Biochemist: The target is a DUF86 domain-containing protein from the FCB group of bacteria, possibly a single domain of it. Its site is a mostly helical surface, with nonpolar and acidic side chains and some adjoining loops. The binder is a 64-residue minibinder.

Target: MSVRSDAIFVLHILDAADKIAAYVKDLSEDAFRERSMVHDAVIRQIEIIGEATKNLSPEFRASHSAIPWGDMAGMRDKLIHGYMGVDLQAVWDTARDDVPALSSYLRRVVGSGEGSNGT

Starting binder: SAAEIALALLRDPSLSVEEKRMTFVPFVLRYYAHGDPDDEDDRRALRRVREEYRRAMRAAEAAQ

The two are predicted to dock like this:
């Protein structure tokens, strides 16, 4: 059915997570707050995560129901309040803690069935 | 409460890193979907759970 498409969207999520990790690597929270280009880059990748999640098939989501996929798609909306601007503390916390935890979880749960490149 | 349950699990030394990640990820994602960013209790609960998760992950790294 859509197994190949779901795998591609999972790879997009993981790639975006890797980019977020790279963007904030070795930064303190204070340094992060002063680098608007980094804020924008992180937010862009969070948007990509949300969009890729929305494209996952219902069958894929059901087979991985331990992850609240619907809640995951809402992550960007909590970080960006329209005209009120960006919640920098939430962006930092999301980039530092939440995205790496999600990425590690996804790699274990989904990667074991797809990306066994232990050759 | 959900936060108290999450904190108890994250502090439990008998749980593996993966079991703690399985506690943390759903808790955080539910906050993004349903939490009230203007509610100080919700923000405080999330901060506490994040701090415990971070502490657990650092302890696991030190054990390697």
């Amino acid at each position: 059915m859509s197994v190949r498409s779901d795998a591609i969207f999972v790879l997009h999520i993981l790639d975006a997570a890797d980019k977020i990790a790279a963007y904030v690597k070795d930064l303190s929270e204070d340094a992060f707050r002063e680098r608007s280009m980094v804020h924008d880059a992180v937010i862009r990748q969070i948007e990509i995560i949300g969009e890729a999640t929305k494209n996952l098939s219902p069958e894929f989501r059901a087979s991985h129901s331990a992850i609240p996929w619907g809640d995951m798609a809402g992550m960007r909306d909590k970080l960006i309040h329209g005209y009120m601007g960006v919640d920098l503390q939430a962006v930092w916390d999301t980039a530092r803690d939440d995205v790496p935890a999600l990425s590690s979880y996804l790699r274990r749960v989904v990667g074991s069935g797809e990306g066994s490149n232990g050759t | 409460s959900a936060a108290e349950i999450a904190l108890a699990l994250l502090r439990d030394p008998s749980l593996s890193v993966e079991e703690k990640r399985m506690t943390f990820v759903p808790f955080v994602l539910r906050y993004y979907a349903h939490g009230d960013p203007d509610d100080e209790d919700d923000r405080r609960a999330l901060r506490r759970v994040r701090e415990e998760y971070r502490r657990a992950m650092r302890a696991a790294e030190a054990a390697q």

Structural biologist: All structures and binding effects here are computed predictions, with no laboratory measurement behind them. Each variant is compared with the reference, the best design so far. We begin with a binder that the model cannot place reliably, so it has no contacts to describe.

Biochemist: What does F24→L + V25→A + P26→A + Y32→N do to the binder's second helix?

Structural biologist: It comes out behind in the prediction, still without a settled position. Trimming side chains may leave less surface to bury.

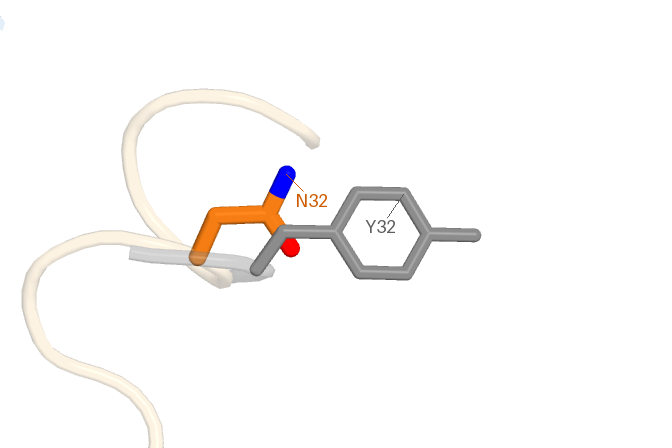
Y32→N, with no target residue near enough to draw; close-ups show old side chains in gray, new ones in orange and target residues in blue. The close-ups each come from a single predicted structure, whose polar contacts are dashed; the description keeps to bonds found in a majority of the models.

Biochemist: And R50→N + R58→S, in the third helix?

Structural biologist: Predicted binding is reduced. Two positive charges are gone, but with neither design docked convincingly, no contact explains it.

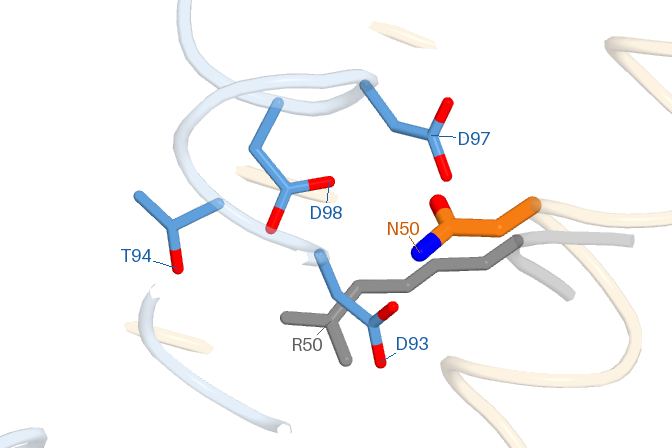
R50→N beside target D93, T94, D97 and D98.

Biochemist: What about larger side chains, V28→F + Y32→R?

Structural biologist: The variant falls behind in the prediction and its placement stays uncertain. Added bulk and charge here apparently supply no anchor.

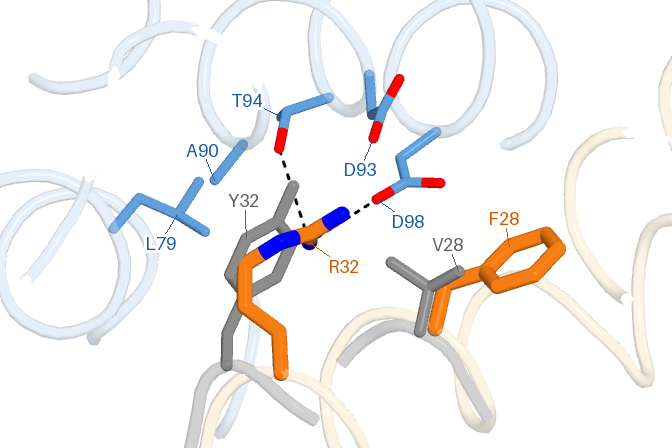
V28→F + Y32→R with target L79, A90, D93, T94 and D98.

Biochemist: How does V25→L + Y53→F fare?

Structural biologist: It comes out ahead in the prediction and becomes the reference, now with a defined pose. Binder L25 nestles against target I67, A101, L102 and Y105, while F53 rests on target A101. Leucine's longer reach and the loss of tyrosine's hydroxyl could both suit this nonpolar patch.

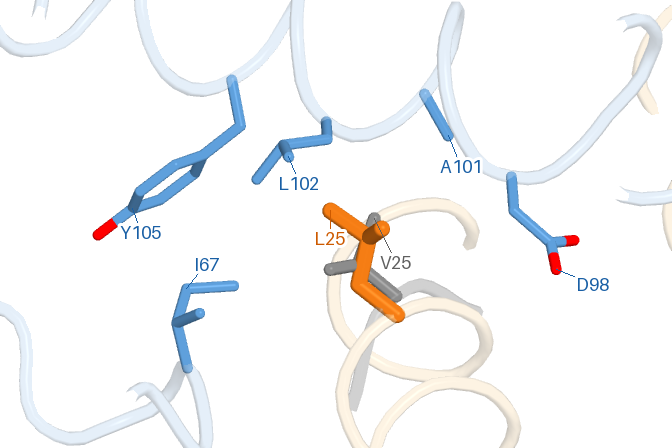
V25→L with target I67, D98, A101, L102 and Y105.

Biochemist: Take M22→L + P26→N + L29→F + Y32→L. On the target, M22 touches A66 and Y105, P26 grazes A66 and P68, and L29 meets P68 and M72. Y32 lies against M75 and K78 and hydrogen-bonds to T94 and D98.

Structural biologist: Predicted binding is improved, and all four carry forward. Binder L22 keeps methionine's partners, N26 hydrogen-bonds to the target's A66 backbone, and F29 spreads across target P68, D71, M72 and M75. L32 makes only faint contact. The broader ring and new backbone bond may outweigh tyrosine's lost bonds, and removing proline may steady the helix, but none is isolated.

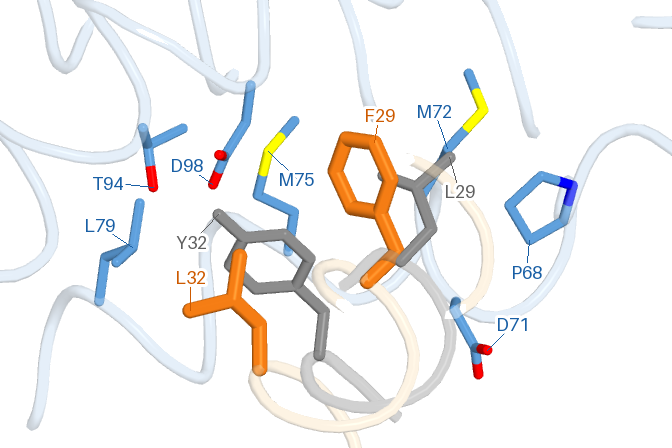
L29→F + Y32→L with target P68, D71, M72, M75, T94 and D98.

Biochemist: Now E18→L + L22→N + L32→I + R54→M. E18 and R54 form salt bridges with target R108 and D97. L22 touches target A66 and Y105, and L32 brushes target K78, T94 and D98.

Structural biologist: It lands far behind in the prediction, with no dependable pose. Losing both salt bridges while putting an amide on a nonpolar contact could account for that.

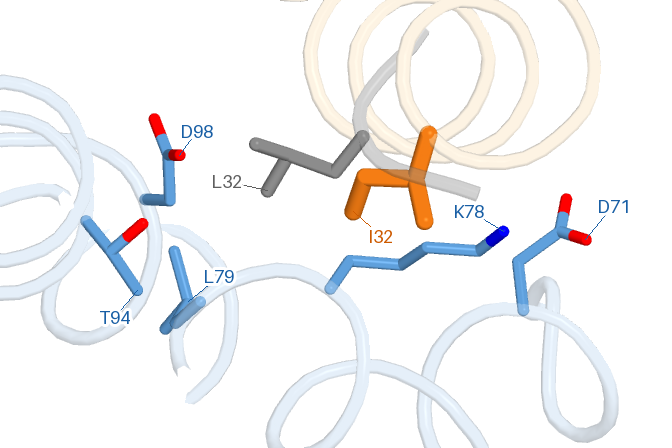
L32→I with target D71, K78, L79, T94 and D98.

Biochemist: What of F24→E + L25→I + N26→R + D41→E? On the target, F24 lies over D97, D98 and A101, L25 meets A101, L102 and Y105, and N26 bonds to the A66 backbone. Binder D41 has no steady partner.

Structural biologist: Predicted binding is essentially unchanged, so the reference stays. Binder I25 contacts target D98, A101 and L102, and R26 bonds to the target backbone at S65 and A66. Binder E24 brings like charge near target D98. Gains and losses may cancel.

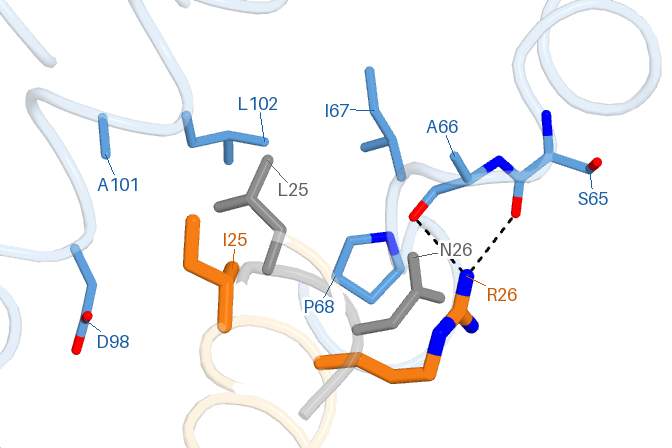
L25→I + N26→R with target S65, A66, P68, D98, A101 and L102.

Biochemist: Suppose we have L22→Y + L25→F + P37→K + F53→L. The leucines share target Y105, L25 and F53 share target A101, and P37 skims target D87.

Structural biologist: Predicted binding is sharply reduced, and the docking becomes unreliable. Two new rings may crowd a patch that accommodates leucines, though the other substitutions could contribute.

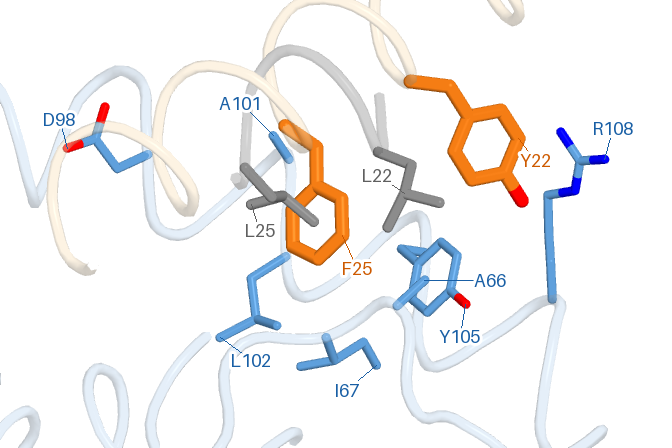
L22→Y + L25→F with target A66, I67, A101, L102 and Y105.

Biochemist: And L22→F + N26→S + V28→P + F29→K? On the target, L22 touches A66 and Y105, N26 bonds to A66, V28 meets D98, and F29 covers P68, D71, M72 and M75.

Structural biologist: This comes out far behind in the prediction, with no clear placement. Proline may disrupt the contact helix, and lysine probably suits the methionine-rich patch poorly.

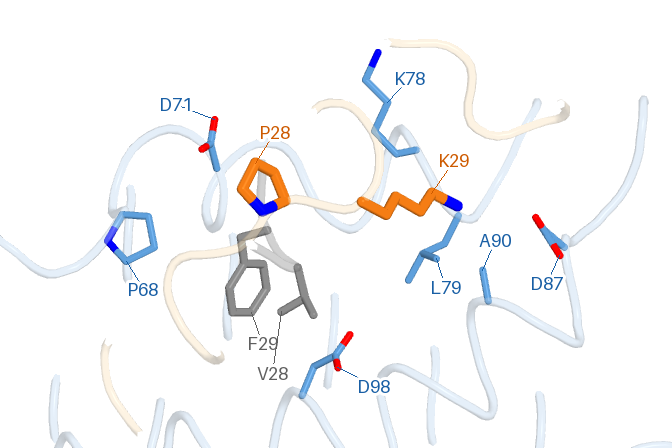
V28→P + F29→K with target P68, D71, K78, A90 and D98.

Biochemist: What happens with L25→Q + A33→V? L25 sits on target A101, L102 and Y105. A33 touches target D71, and its backbone bonds to target K78.

Structural biologist: There is a large drop in predicted binding, and the pose is lost. Glutamine would bury a polar group among nonpolar ones, while branched valine may not fit where alanine does.

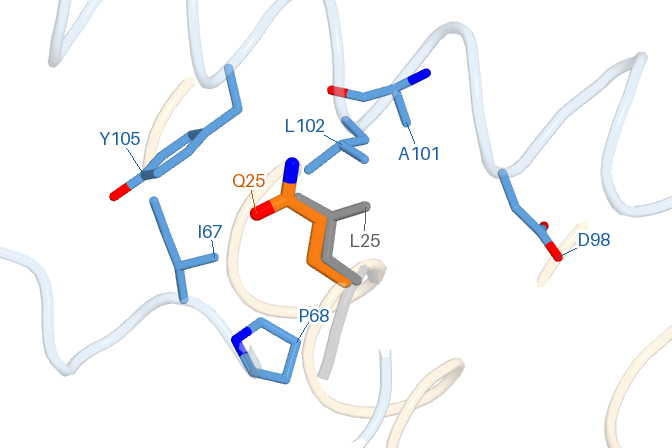
L25→Q with target I67, P68, A101, L102 and Y105.

Biochemist: Those two positions also change in L25→H + A33→L + R50→Q + R54→K. R50 forms salt bridges with target D93 and D98, and R54 with target D97.

Structural biologist: The variant trails far behind in the prediction and cannot be placed with confidence. It again combines polarity at binder position 25 with bulk at 33, a plausible shared cause. The arginine substitutions cannot be judged separately.

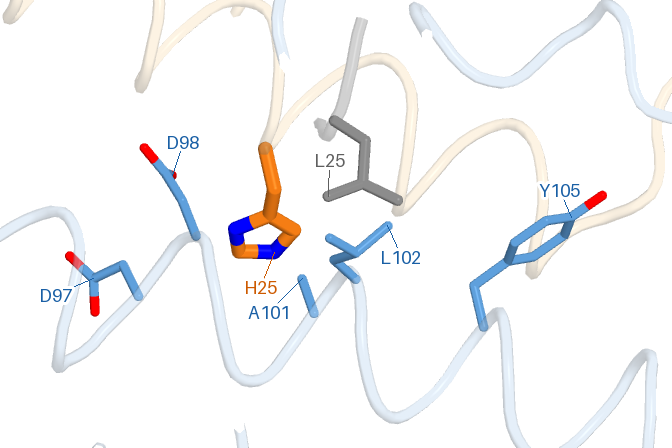
L25→H with target D97, D98, A101, L102 and Y105.

Biochemist: How about N26→A + H34→N? N26 bonds to the target's A66 backbone and touches its P68, while H34 hydrogen-bonds to target D71.

Structural biologist: Predicted binding is greatly reduced, leaving no trustworthy pose. Alanine's side chain cannot hydrogen-bond, and asparagine may not reproduce histidine's reach.

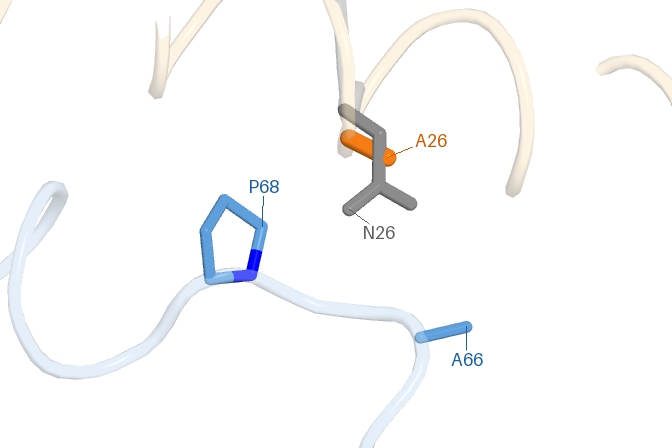
N26→A with target A66 and P68.

Biochemist: And N26→A + R50→K, changing that asparagine along with the arginine that pairs with target D93 and D98?

Structural biologist: It too ends far behind in the prediction, without a firm position. The shared N26→A casts suspicion on the missing backbone bond, although an earlier reference docks with proline there, and lysine may also matter.

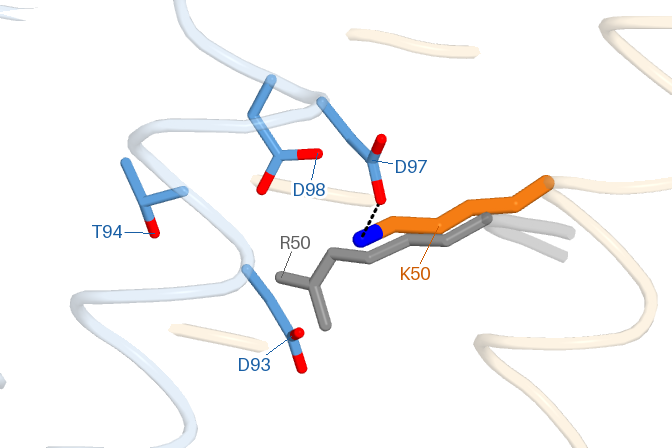
R50→K with target D93, T94, D97 and D98.

Biochemist: Consider L22→I + L32→M + R43→Q + F53→L. On the target, L22 meets A66 and Y105, and F53 meets A101. L32 grazes K78, T94 and D98, and R43 grazes D87 and Q89.

Structural biologist: Predicted binding falls steeply, and the placement dissolves. The contacts offer little explanation for such conservative changes. F53→L appears in another variant that loses its pose, so the ring may matter.

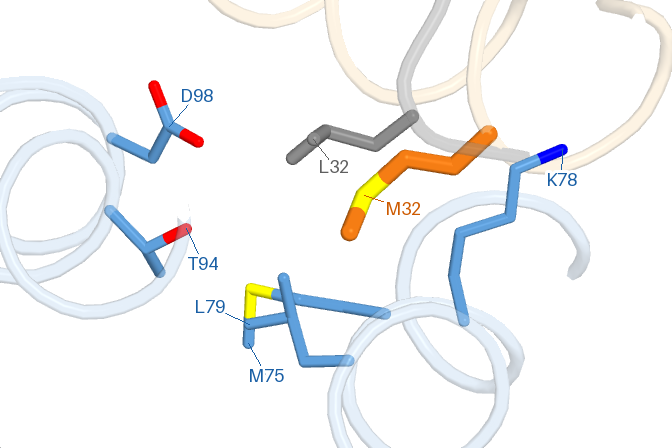
L32→M with target M75, K78, L79, T94 and D98.

Biochemist: What does R50→Q + A56→V do? R50 lies along target D93 and D97, with salt bridges to target D93 and D98. A56 has no steady target contact.

Structural biologist: It comes out far ahead in the prediction and is the new reference. Binder Q50 hydrogen-bonds to target Q89 and D93, while V56 has no steady partner either. Binder F24 gains target D93 and L25 gains target D98, as contacts with target S104 and R108 fade. Glutamine may let the binder settle differently, or valine may firm up its fold. R50→Q also occurs in an earlier variant that loses its pose, so it is no guarantee.

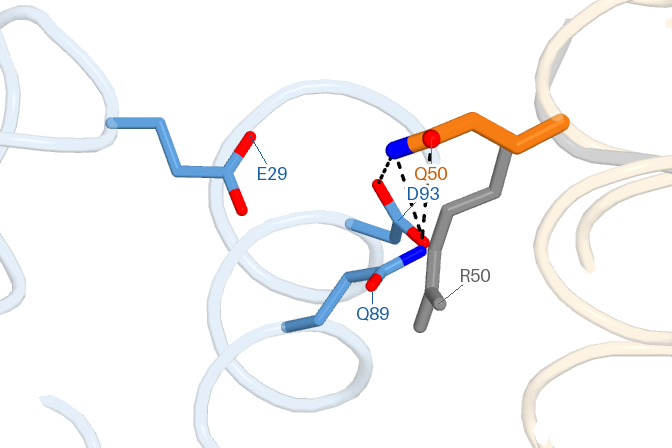
R50→Q with target E29, Q89 and D93.

Biochemist: From there, Q50→H + F53→Y? Q50 bonds to target Q89 and D93, and F53 now rests on target D97.

Structural biologist: Predicted binding is much reduced, with no reliable pose. Histidine may miss glutamine's bonding geometry. Tyrosine restores the hydroxyl of the unplaced starting binder, hinting that it is unwelcome here.

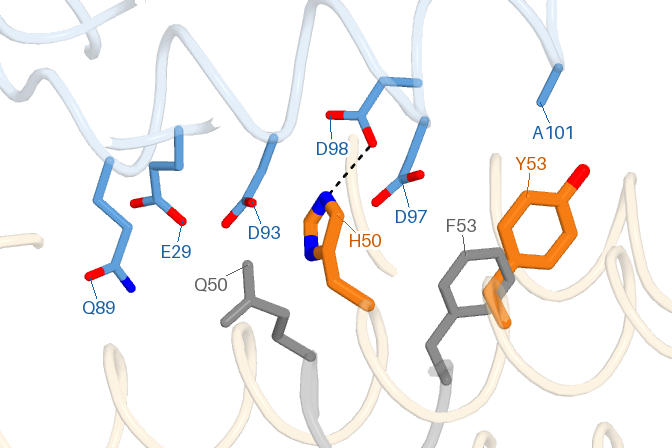
Q50→H + F53→Y with target Q89, D93, D97, D98 and A101.

Biochemist: And L22→Y + N26→W + R30→N + A33→K? On the target, L22 touches Y105, N26 bonds to A66, R30 brushes D71, and A33 lies against D71, G74 and M75.

Structural biologist: The prediction puts it far behind, its position unresolved. Three side chains grow at close contacts, so crowding is a likely cause.

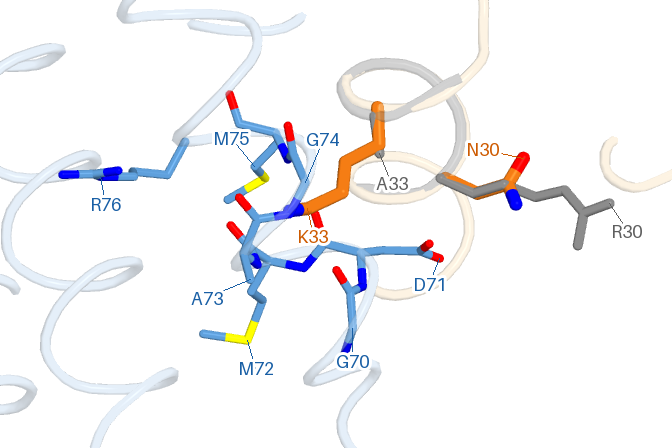
R30→N + A33→K with target G70, D71, M72, G74 and M75.

Biochemist: Which design is best overall?

Structural biologist: The one carrying M22→L + V25→L + P26→N + L29→F + Y32→L + R50→Q + Y53→F + A56→V. It has a confidently modelled interface and comes out far ahead of the start in the prediction.

Final binder: SAAEIALALLRDPSLSVEEKRLTFLNFVFRYLAHGDPDDEDDRRALRRVQEEFRRVMRAAEAAQ

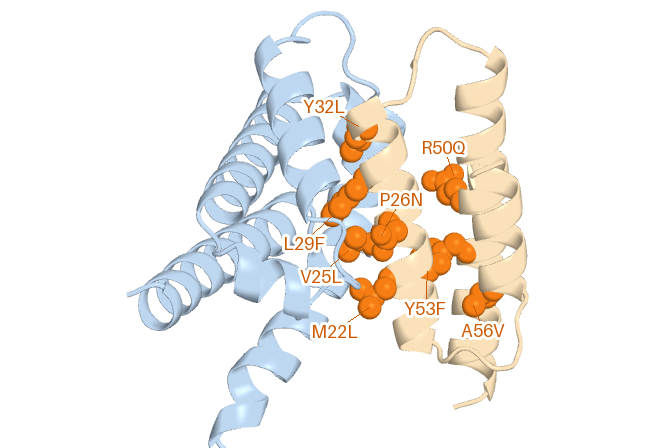
The final complex, with the target pale blue, the binder pale orange and side chains differing from the start as orange spheres.

Biochemist: So what does this target want from a binder?

Structural biologist: The predictions favor a largely nonpolar second helix: leucine at 22 against target Y105, leucine or perhaps isoleucine at 25 against target L102, phenylalanine at 29 over target P68, M72 and M75, and leucine at 32 beside target M75 and A90. Binder position 33 seems best left small, and 26 suits a donor that reaches the target's A66 backbone. On the third helix, they favor glutamine at 50 for target Q89 and D93, phenylalanine at 53 against target D97, and arginine at 54 for target D93 and D97.

They disfavor polar or aromatic residues at binder positions 22 and 25, proline at 28, lysine at 29, bulk at 33, and leucine or tyrosine at 53. Since substitutions always come in groups, each preference is an inference.